# Editing an antibody Fv against a bacterial PI-PLC Y-box domain-containing protein

The target, a bacterial PI-PLC Y-box domain-containing protein: MDFNKKLMFEYKNYKGEVSLRHVYPQGIRYGSTEWHPEEQWLLKAWDYAKGDYREFAMKDILEFM

The starting heavy chain (HC) and light chain (LC), each numbered sequentially: VH: QVQLVQSGAEVKKPGSSVKVSCKASGGTDSETLFSWVRQAPGQGLEWMGWIFFKDSITNYAQKFQGRVIITADESSNTAYMELNSLKSEDTAVYYCAKHEEYELDDDTYTLTYNLPIWGQGTMVTVSS VL: DIVLTQTPLSLPVSLGDQASISCRSSQSFVQNNYGNDLHWYLQKPGQSPKLLIYKVSNRASGVPDRFSGSGSGTDFTLKISRVEAEDLGVYFCSQRGRGVRYTFGAGTKLELK

Backbone model:
């Protein structure tokens, strides 16, 4: 994963729907969120489509483009 | 509503290349995918690849890897498909098609993978 | 790669008939983790393909309710409850796989007897 450039990856949401996400990565952390209560690796990134920061469960990233 | 307008028909010799354009009009977002799909006479649809406009990220069908180049010009809202080393089997109508973007229930936006919007098609004839 | 097998390849009908078209996928939705991303298109003679059904069962805008889609796993069906003249043409199923890679079925030609 290259933190110096935009990423595009397929991501599986909590409903099992797979979509492309276009982001600028900020970093990774091991922890939990309100949506991911079990501790796991999380990618924090700026989500271009949402126009805000999001955290993505890395286990749910299926394929990088 | 987005409309896709393609360049005109072309007649080519074997071994040459063709470059087809597809101009998007009416409110397209650079955060979108465009696919190229071809149809040989009397045959079915064959997906060739897509491009993500903003970053020119491409993905090609294995059959066309090494012969197809898909590019985009964001300033003119135009995608291009170039097919090299043409053979008579490449005679087909070439379509561009736009993927749809819509909001999912997870409070985020996603790209859909259906193709609701198609160009008019460009006939490419390869004959000696 | 996903292979889509459509049956029948030709479907002769009379106007007013019910029609049923099958699409079988070489990979199940569960196996590839990419959802039920199977779509149906109609191509009328001399026209570009047009989206009819997306994500198995959702009708695209302007598509009459006589069209319905169903299925799961590897087996999917498009039904037309009462065929009209404007429904004639070639029907293609399409599925998205890994890496947003598309496959189309070979098509089913809906034609008058």
């Amino acid at each position: 994963m290259d933190f110096n450039k935009k990423l595009m990856f397929e991501y599986k949401n909590y409903k099992g729907e797979v979509s492309l996400r276009h982001v600028y990565p900020q970093g990774i952390r091991y922890g939990s969120t309100e949506w991911h209560p079990e501790e796991q690796w999380l990618l924090k990134a700026w989500d271009y489509a949402k126009g805000d920061y999001r955290e993505f469960a890395m286990k749910d990233i299926l394929e990088f483009m | 509503q987005v409309q896709l307008v393609q360049s005109g028909a072309e007649v080519k010799k074997p071994g040459s290349s063709v470059k087809v354009s597809c101009k998007a009009s009416g409110g397209t977002d650079s955060e979108t995918l465009f696919s190229w799909v071809r149809q040989a006479p009397g045959q079915g649809l064959e997906w060739m690849g897509w491009i993500f406009f903003k970053d020119s990220i491409t993905n090609y069908a294995q059959k066309f890897q090494g012969r197809v180049i898909i590019t985009a010009d964001e300033s003119s809202n135009t995608a291009y498909m170039e097919l090299n080393s043409l053979k008579s089997e490449d005679t087909a109508v070439y379509y561009c098609a736009k993927h749809e973007e819509y909001e999912l229930d997870d409070d985020t936006y996603t790209l859909t993978y259906n193709l609701p919007i198609w160009g008019q098609g460009t006939m490419v004839t390869v004959s000696s | 790669d996903i292979v889509l097998t459509q049956t029948p390849l030709s479907l002769p009908v009379s106007l007013g008939d019910q029609a049923s078209i099958s699409c079988r996928s070489s990979q199940s939705f569960v196996q590839n983790n990419y959802g039920n991303d199977l779509h149906w298109y109609l191509q009328k003679p001399g026209q570009s393909p047009k989206l009819l059904i997306y994500k198995v069962s959702n009708r695209a805008s302007g598509v009459p309710d006589r069209f319905s889609g169903s299925g799961s796993g590897t087996d999917f069906t498009l039904k037309i409850s009462r065929v009209e003249a404007e429904d004639l043409g070639v029907y293609f199923c399409s599925q998205r796989g890994r890496g947003v890679r598309y496959t189309f079925g070979a098509g089913t030609k809906l034609e008058l007897k």

All structures here, and all judgments of how an edit affects binding, are computed rather than measured.

## Candidate 1

Y to W at HC position 113 is predicted to render the binder less potent than the starting design, our reference. HC Y113, in CDR-H3, hydrogen-bonds to the backbone of target L20. Tryptophan is bulkier and lacks the hydroxyl, which may explain the loss, but the candidate yields no reliable structure to check.

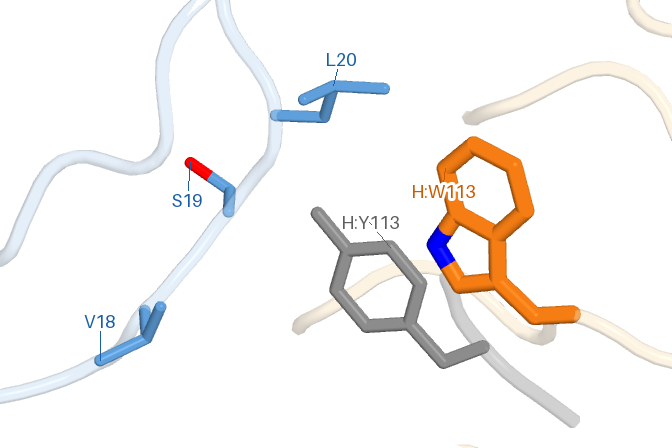
Y to W at HC position 113, with the old side chain gray, the new one orange, and target V18, S19 and L20 blue. Only one of the repeated predictions is pictured each time, with dashes for its possible hydrogen bonds; the text counts only contacts that most of the models share.

## Candidate 2

With F to V at HC position 52, D to G at HC position 106 and N to D at LC position 33, predicted binding comes out weaker than for the reference. HC F52 rests against target M8 and H22. HC D106 hydrogen-bonds to target N13 and pairs with target R21, while LC N33 only grazes the target. The new complex is uncertain, so lost packing and charge pairing are only plausible causes.

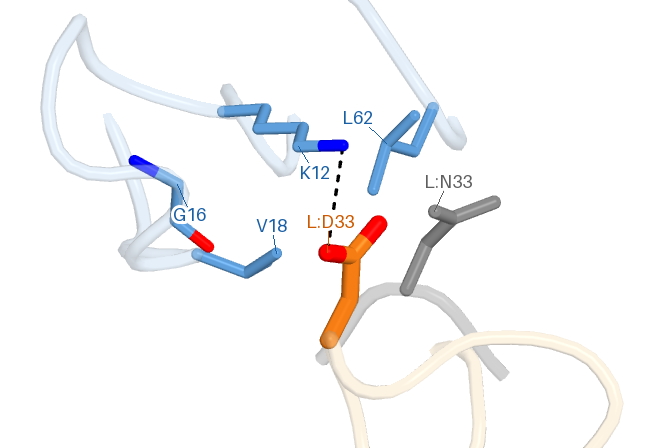
N to D at LC position 33, near target K12, G16, V18 and L62.

## Candidate 3

The variant with L to V at HC position 33 and L to N at HC position 104 is predicted to bind worse. HC L33 merely brushes target L20, and HC L104 brushes target E17 and S19. These slight contacts do not explain the drop, and the candidate has no dependable model.

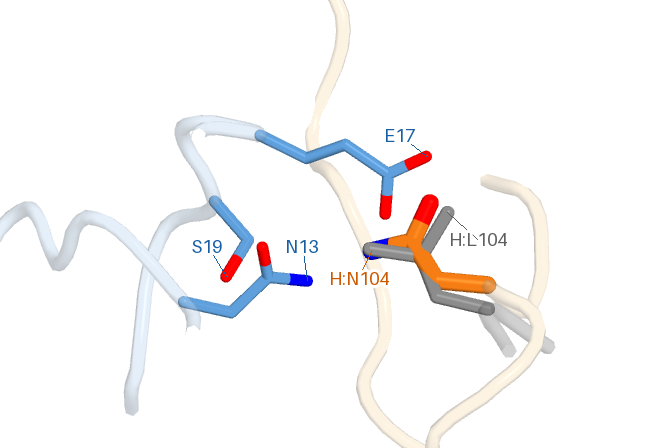
L to N at HC position 104, near target N13, E17 and S19.

## Candidate 4

The binder bearing Y to H at HC position 113 is expected to stick less well than the reference. Histidine can form hydrogen bonds, but may be too short to reach the backbone of target L20 as tyrosine does. Its placement is unresolved, and the starting design remains the reference.

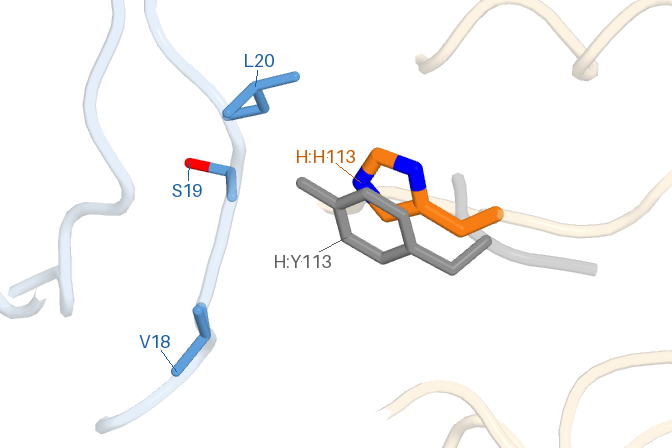
Y to H at HC position 113, beside target V18, S19 and L20.

## Candidate 5

The computed effect on binding of T to D at HC position 108, N to G at LC position 32 and A to F at LC position 60 is strongly positive. Where HC T108 only skims target K50, HC D108 forms salt bridges with target R21 and R54. LC G32 gains a slight contact with target G16, and LC position 60 makes no lasting contact before or after. Elsewhere, LC Y34 loses its hydrogen bond to target E10.

A carboxylate meeting positively charged arginines is the likeliest source of the gain, though no edit is isolated. All three edits enter the new reference.

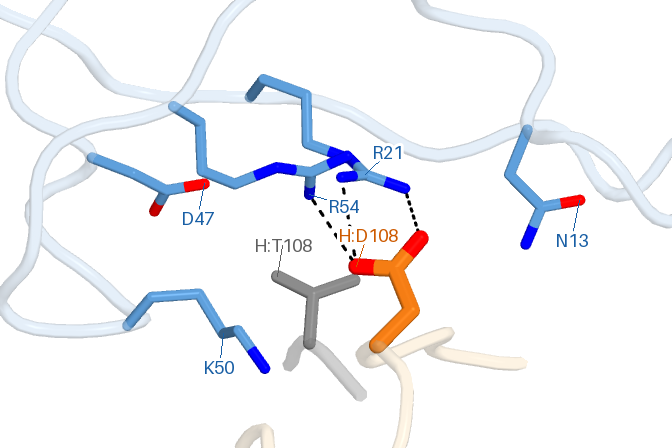
T to D at HC position 108, among target N13, R21, D47, K50 and R54.

## Candidate 6

Y to Q at HC position 109 and R to E at LC position 98 are predicted to render the binder far less potent. HC Y109 lies against target R21, A49 and K50, and LC R98 forms a salt bridge with target E63. No trustworthy complex emerges, but removing the ring and setting an acid opposite an acid could both hurt.

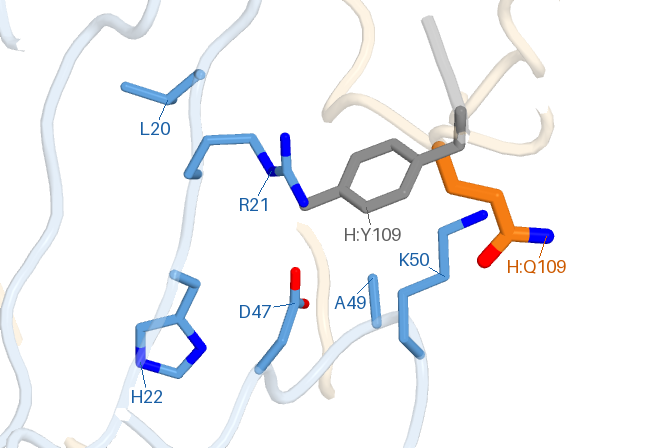
Y to Q at HC position 109, near target R21, D47, A49 and K50.

## Candidate 7

With D to Q at HC position 55 and Y to M at LC position 34, modelled binding comes out much weaker. HC D55 pairs with target K6 and hydrogen-bonds to target H22, while LC Y34 leans on target V18. Neutral glutamine cannot keep the salt bridge, and methionine may replace a flat ring poorly, although the new contacts are unknown.

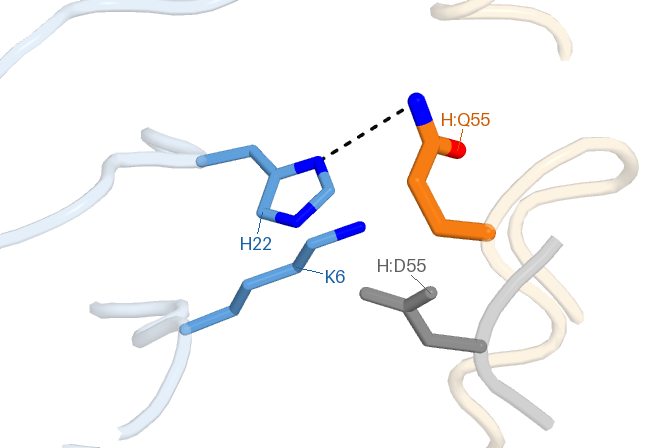
D to Q at HC position 55, beside target K6 and H22.

## Candidate 8

The variant with D to Y at HC position 108, L to R at HC position 111 and R to K at LC position 98 is predicted to bind far worse. HC Y108 lacks the charge that pairs with target R21 and R54, making it a natural suspect. However, HC R111 adds charge where leucine grazes target S19, and LC K98 shortens the partner of target E63. The candidate cannot be placed reliably, and any of these could contribute.

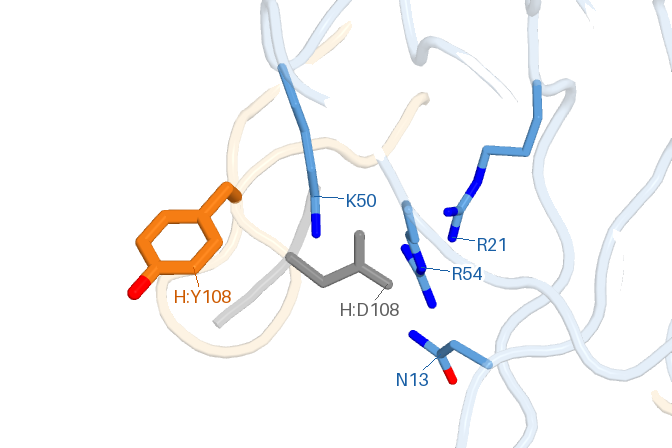
D to Y at HC position 108, among target N13, R21, K50 and R54.

## Candidate 9

The binder bearing L to W at HC position 33 is expected to stick far less well. In the current reference, this CDR-H1 leucine nestles against target L20. Tryptophan is also hydrophobic, so its bulk is the probable problem, though no firm structure confirms crowding.

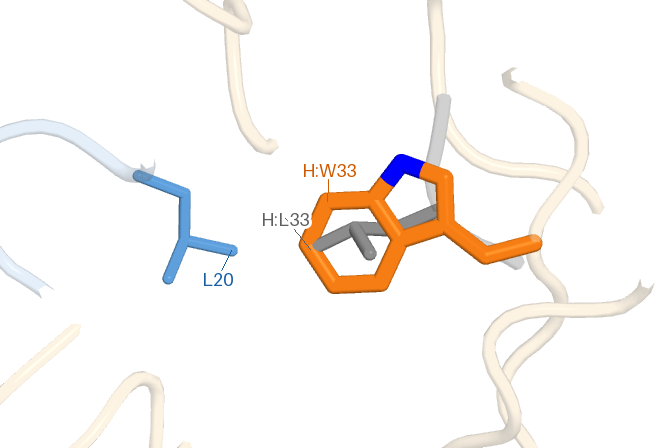
L to W at HC position 33, beside target L20.

## Candidate 10

The computed effect on binding of E to H at HC position 31, R to A at LC position 98 and G to H at LC position 99 is strongly negative. HC position 31 trades a hydrogen bond to target H22 for packing against target Y48 and A49. LC A98 gives up the salt bridge to target E63. LC H99 hydrogen-bonds to that glutamate and lies against it, but loses glycine's backbone bond to target E10. HC I57 also loses its packing against target M65. The new contacts apparently cannot repay these losses.

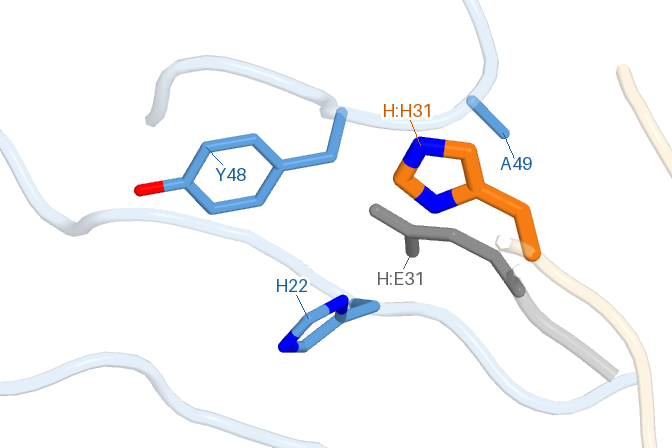
E to H at HC position 31, near target H22, Y48 and A49.

## Candidate 11

G to A at LC position 99 is predicted to render the binder more potent. This CDR-L3 residue keeps its backbone hydrogen bond to target E10 and now also sits against target M65. Meanwhile, HC D107 gains packing against target Y14. A methyl group seems small enough to add nonpolar contact without displacing the backbone. The edit joins the reference.

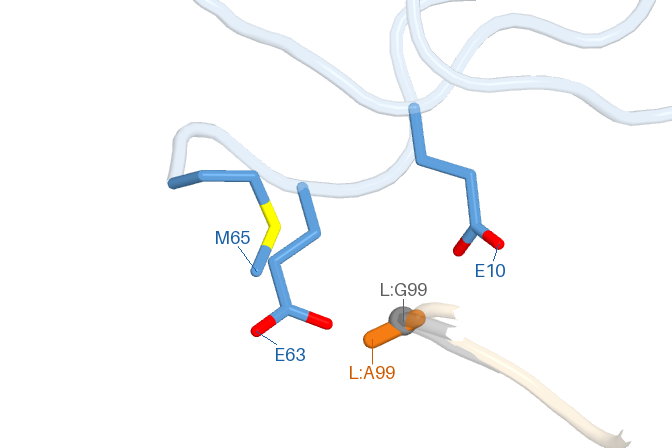
G to A at LC position 99, near target E10, E63 and M65.

## Candidate 12

With E to G at HC position 100, D to T at HC position 108 and G to N at LC position 32, predicted binding comes out much weaker. The last two edits restore starting residues. HC D108, which now also hydrogen-bonds to target N13, makes salt bridges with target R21 and R54 that threonine cannot. This again suggests the acid matters. HC E100 and LC G32 have little or no target contact, but editing them could alter loop shape, and the new arrangement is unresolved.

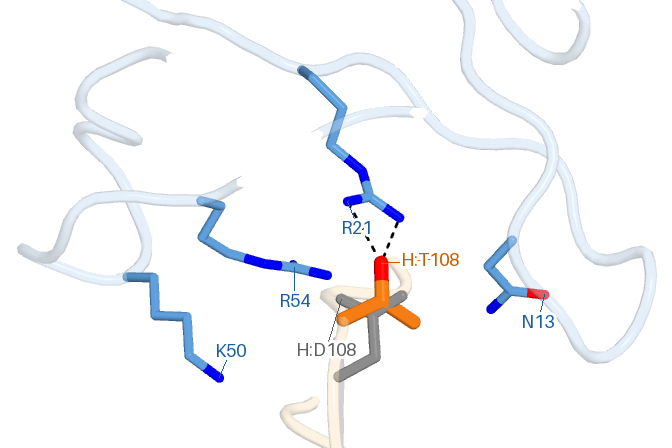
D to T at HC position 108, among target N13, R21, K50 and R54.

## Candidate 13

The variant with L to Y at HC position 104 and Y to W at HC position 113 is predicted to bind far worse. HC W113 presses against target L20 but loses the bond to its backbone. HC Y104 only skims target A49 and K50, whereas leucine sits against the latter. HC Y109 and L111 gain packing, while HC Y102 loses a hydrogen bond to the backbone of target A49. Candidate 1 casts suspicion on the tryptophan.

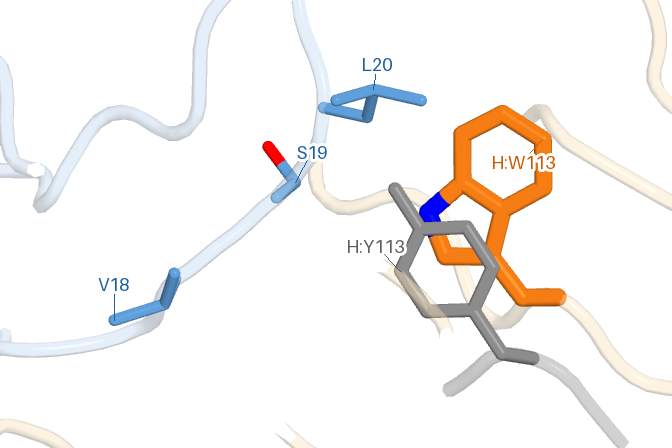
Y to W at HC position 113, beside target V18, S19 and L20.

## Candidate 14

The binder bearing D to E at HC position 55 and L to Y at HC position 104 is expected to stick better than the reference. HC E55, in CDR-H2, retains the salt bridge to target K6 and the hydrogen bond to target H22. It also lies against that histidine, plausibly through its extra methylene. HC Y104 preserves packing against target K50, and HC Y109 gains contact with target D47.

Both edits carry forward, with their separate contributions unknown. Tolerance of HC Y104 here further implicates the tryptophan in candidate 13.

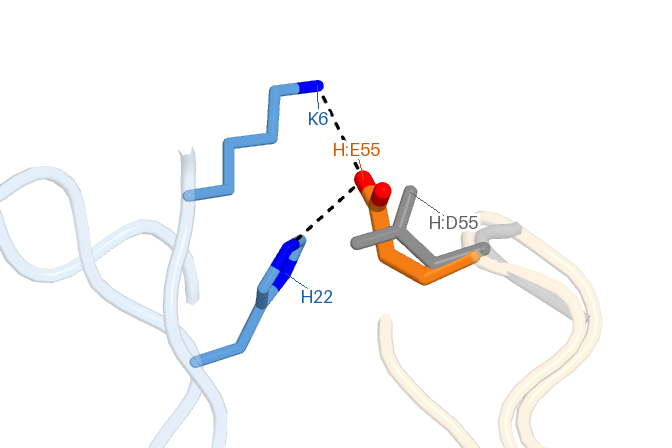
D to E at HC position 55, beside target K6 and H22.

## Candidate 15

The computed effect on binding of G to D at LC position 97 is strongly negative. Glycine grazes target E10, while aspartate makes no stable contact. LC A99 loses its backbone bond to target E10, and HC W50 and Y104 lose packing against target L20 and K50, respectively. HC T110 and L111 gain contacts with target S19, but HC D105 approaches the like-charged target E17. Added bulk and negative charge near target E10 may shift the whole interface.

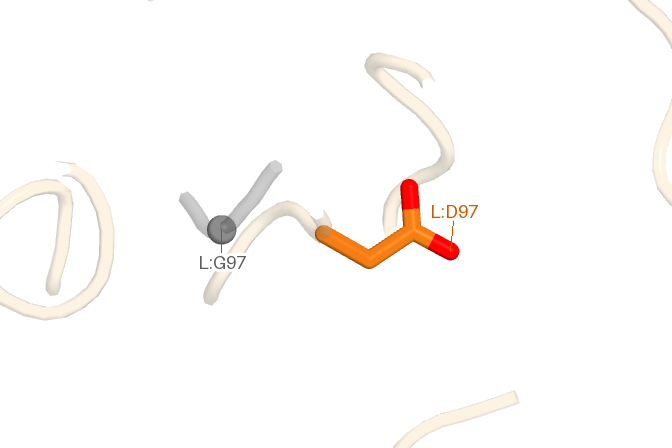
G to D at LC position 97, with no target residue close enough to draw.

## Candidate 16

I to T at HC position 57 and N to H at HC position 59 are predicted to render the binder far less potent. HC I57 fits against target M8 and M65, which threonine hardly reaches. HC H59 loses asparagine's faint contact with target M65. A smaller, more polar side chain probably suits these methionines poorly, though the two edits are not separated.

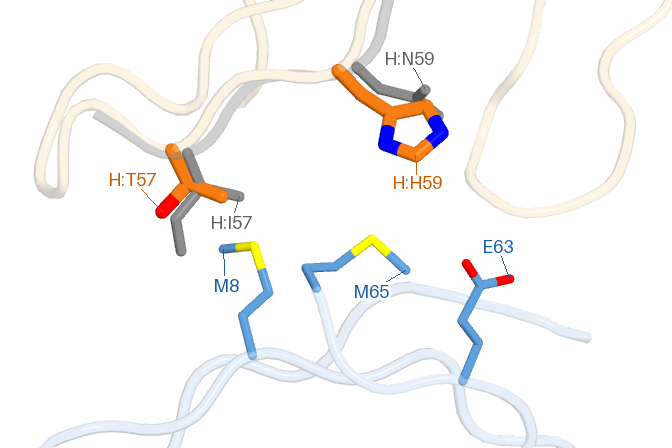
I to T at HC position 57 and N to H at HC position 59, near target M8, E63 and M65.

## What this target wants from a binder

Candidate 14 is the best overall, with predicted binding far better than the starting design's. It carries HC E55, Y104 and D108, and LC G32, F60 and A99.

Its sequence: VH: QVQLVQSGAEVKKPGSSVKVSCKASGGTDSETLFSWVRQAPGQGLEWMGWIFFKESITNYAQKFQGRVIITADESSNTAYMELNSLKSEDTAVYYCAKHEEYEYDDDDYTLTYNLPIWGQGTMVTVSS VL: DIVLTQTPLSLPVSLGDQASISCRSSQSFVQGNYGNDLHWYLQKPGQSPKLLIYKVSNRFSGVPDRFSGSGSGTDFTLKISRVEAEDLGVYFCSQRGRAVRYTFGAGTKLELK

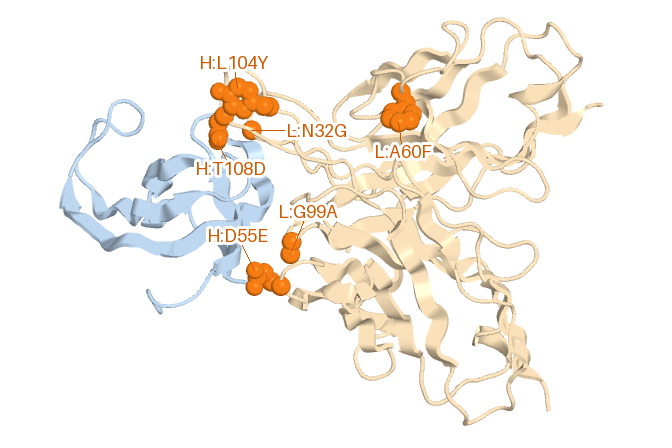
The final complex, with the target pale blue, the binder pale orange, and side chains that differ from the start as orange spheres.

The predictions favor complementary charges: an acid at HC position 108 facing target R21 and R54, an acid at HC position 55 facing target K6 and H22, and arginine at LC position 98 facing target E10 and E63.

They also favor well-fitted nonpolar side chains. HC W50, F52 and I57, with the small LC A99, cover the patch formed by target M8 and M65. HC L33 meets target L20, and the ring of HC Y109 lies across target R21, D47 and A49. Hydrogen bonds worth keeping run from HC Y113 to the backbone of target L20, from HC E31 to target H22, and from the backbone of LC A99 to target E10.

Single edits argue against tryptophan or histidine at HC position 113, tryptophan at HC position 33, and aspartate at LC position 97. Combined edits suggest, less certainly, avoiding changes that neutralize or reverse the paired charges, or that shrink the side chains covering the target's methionines.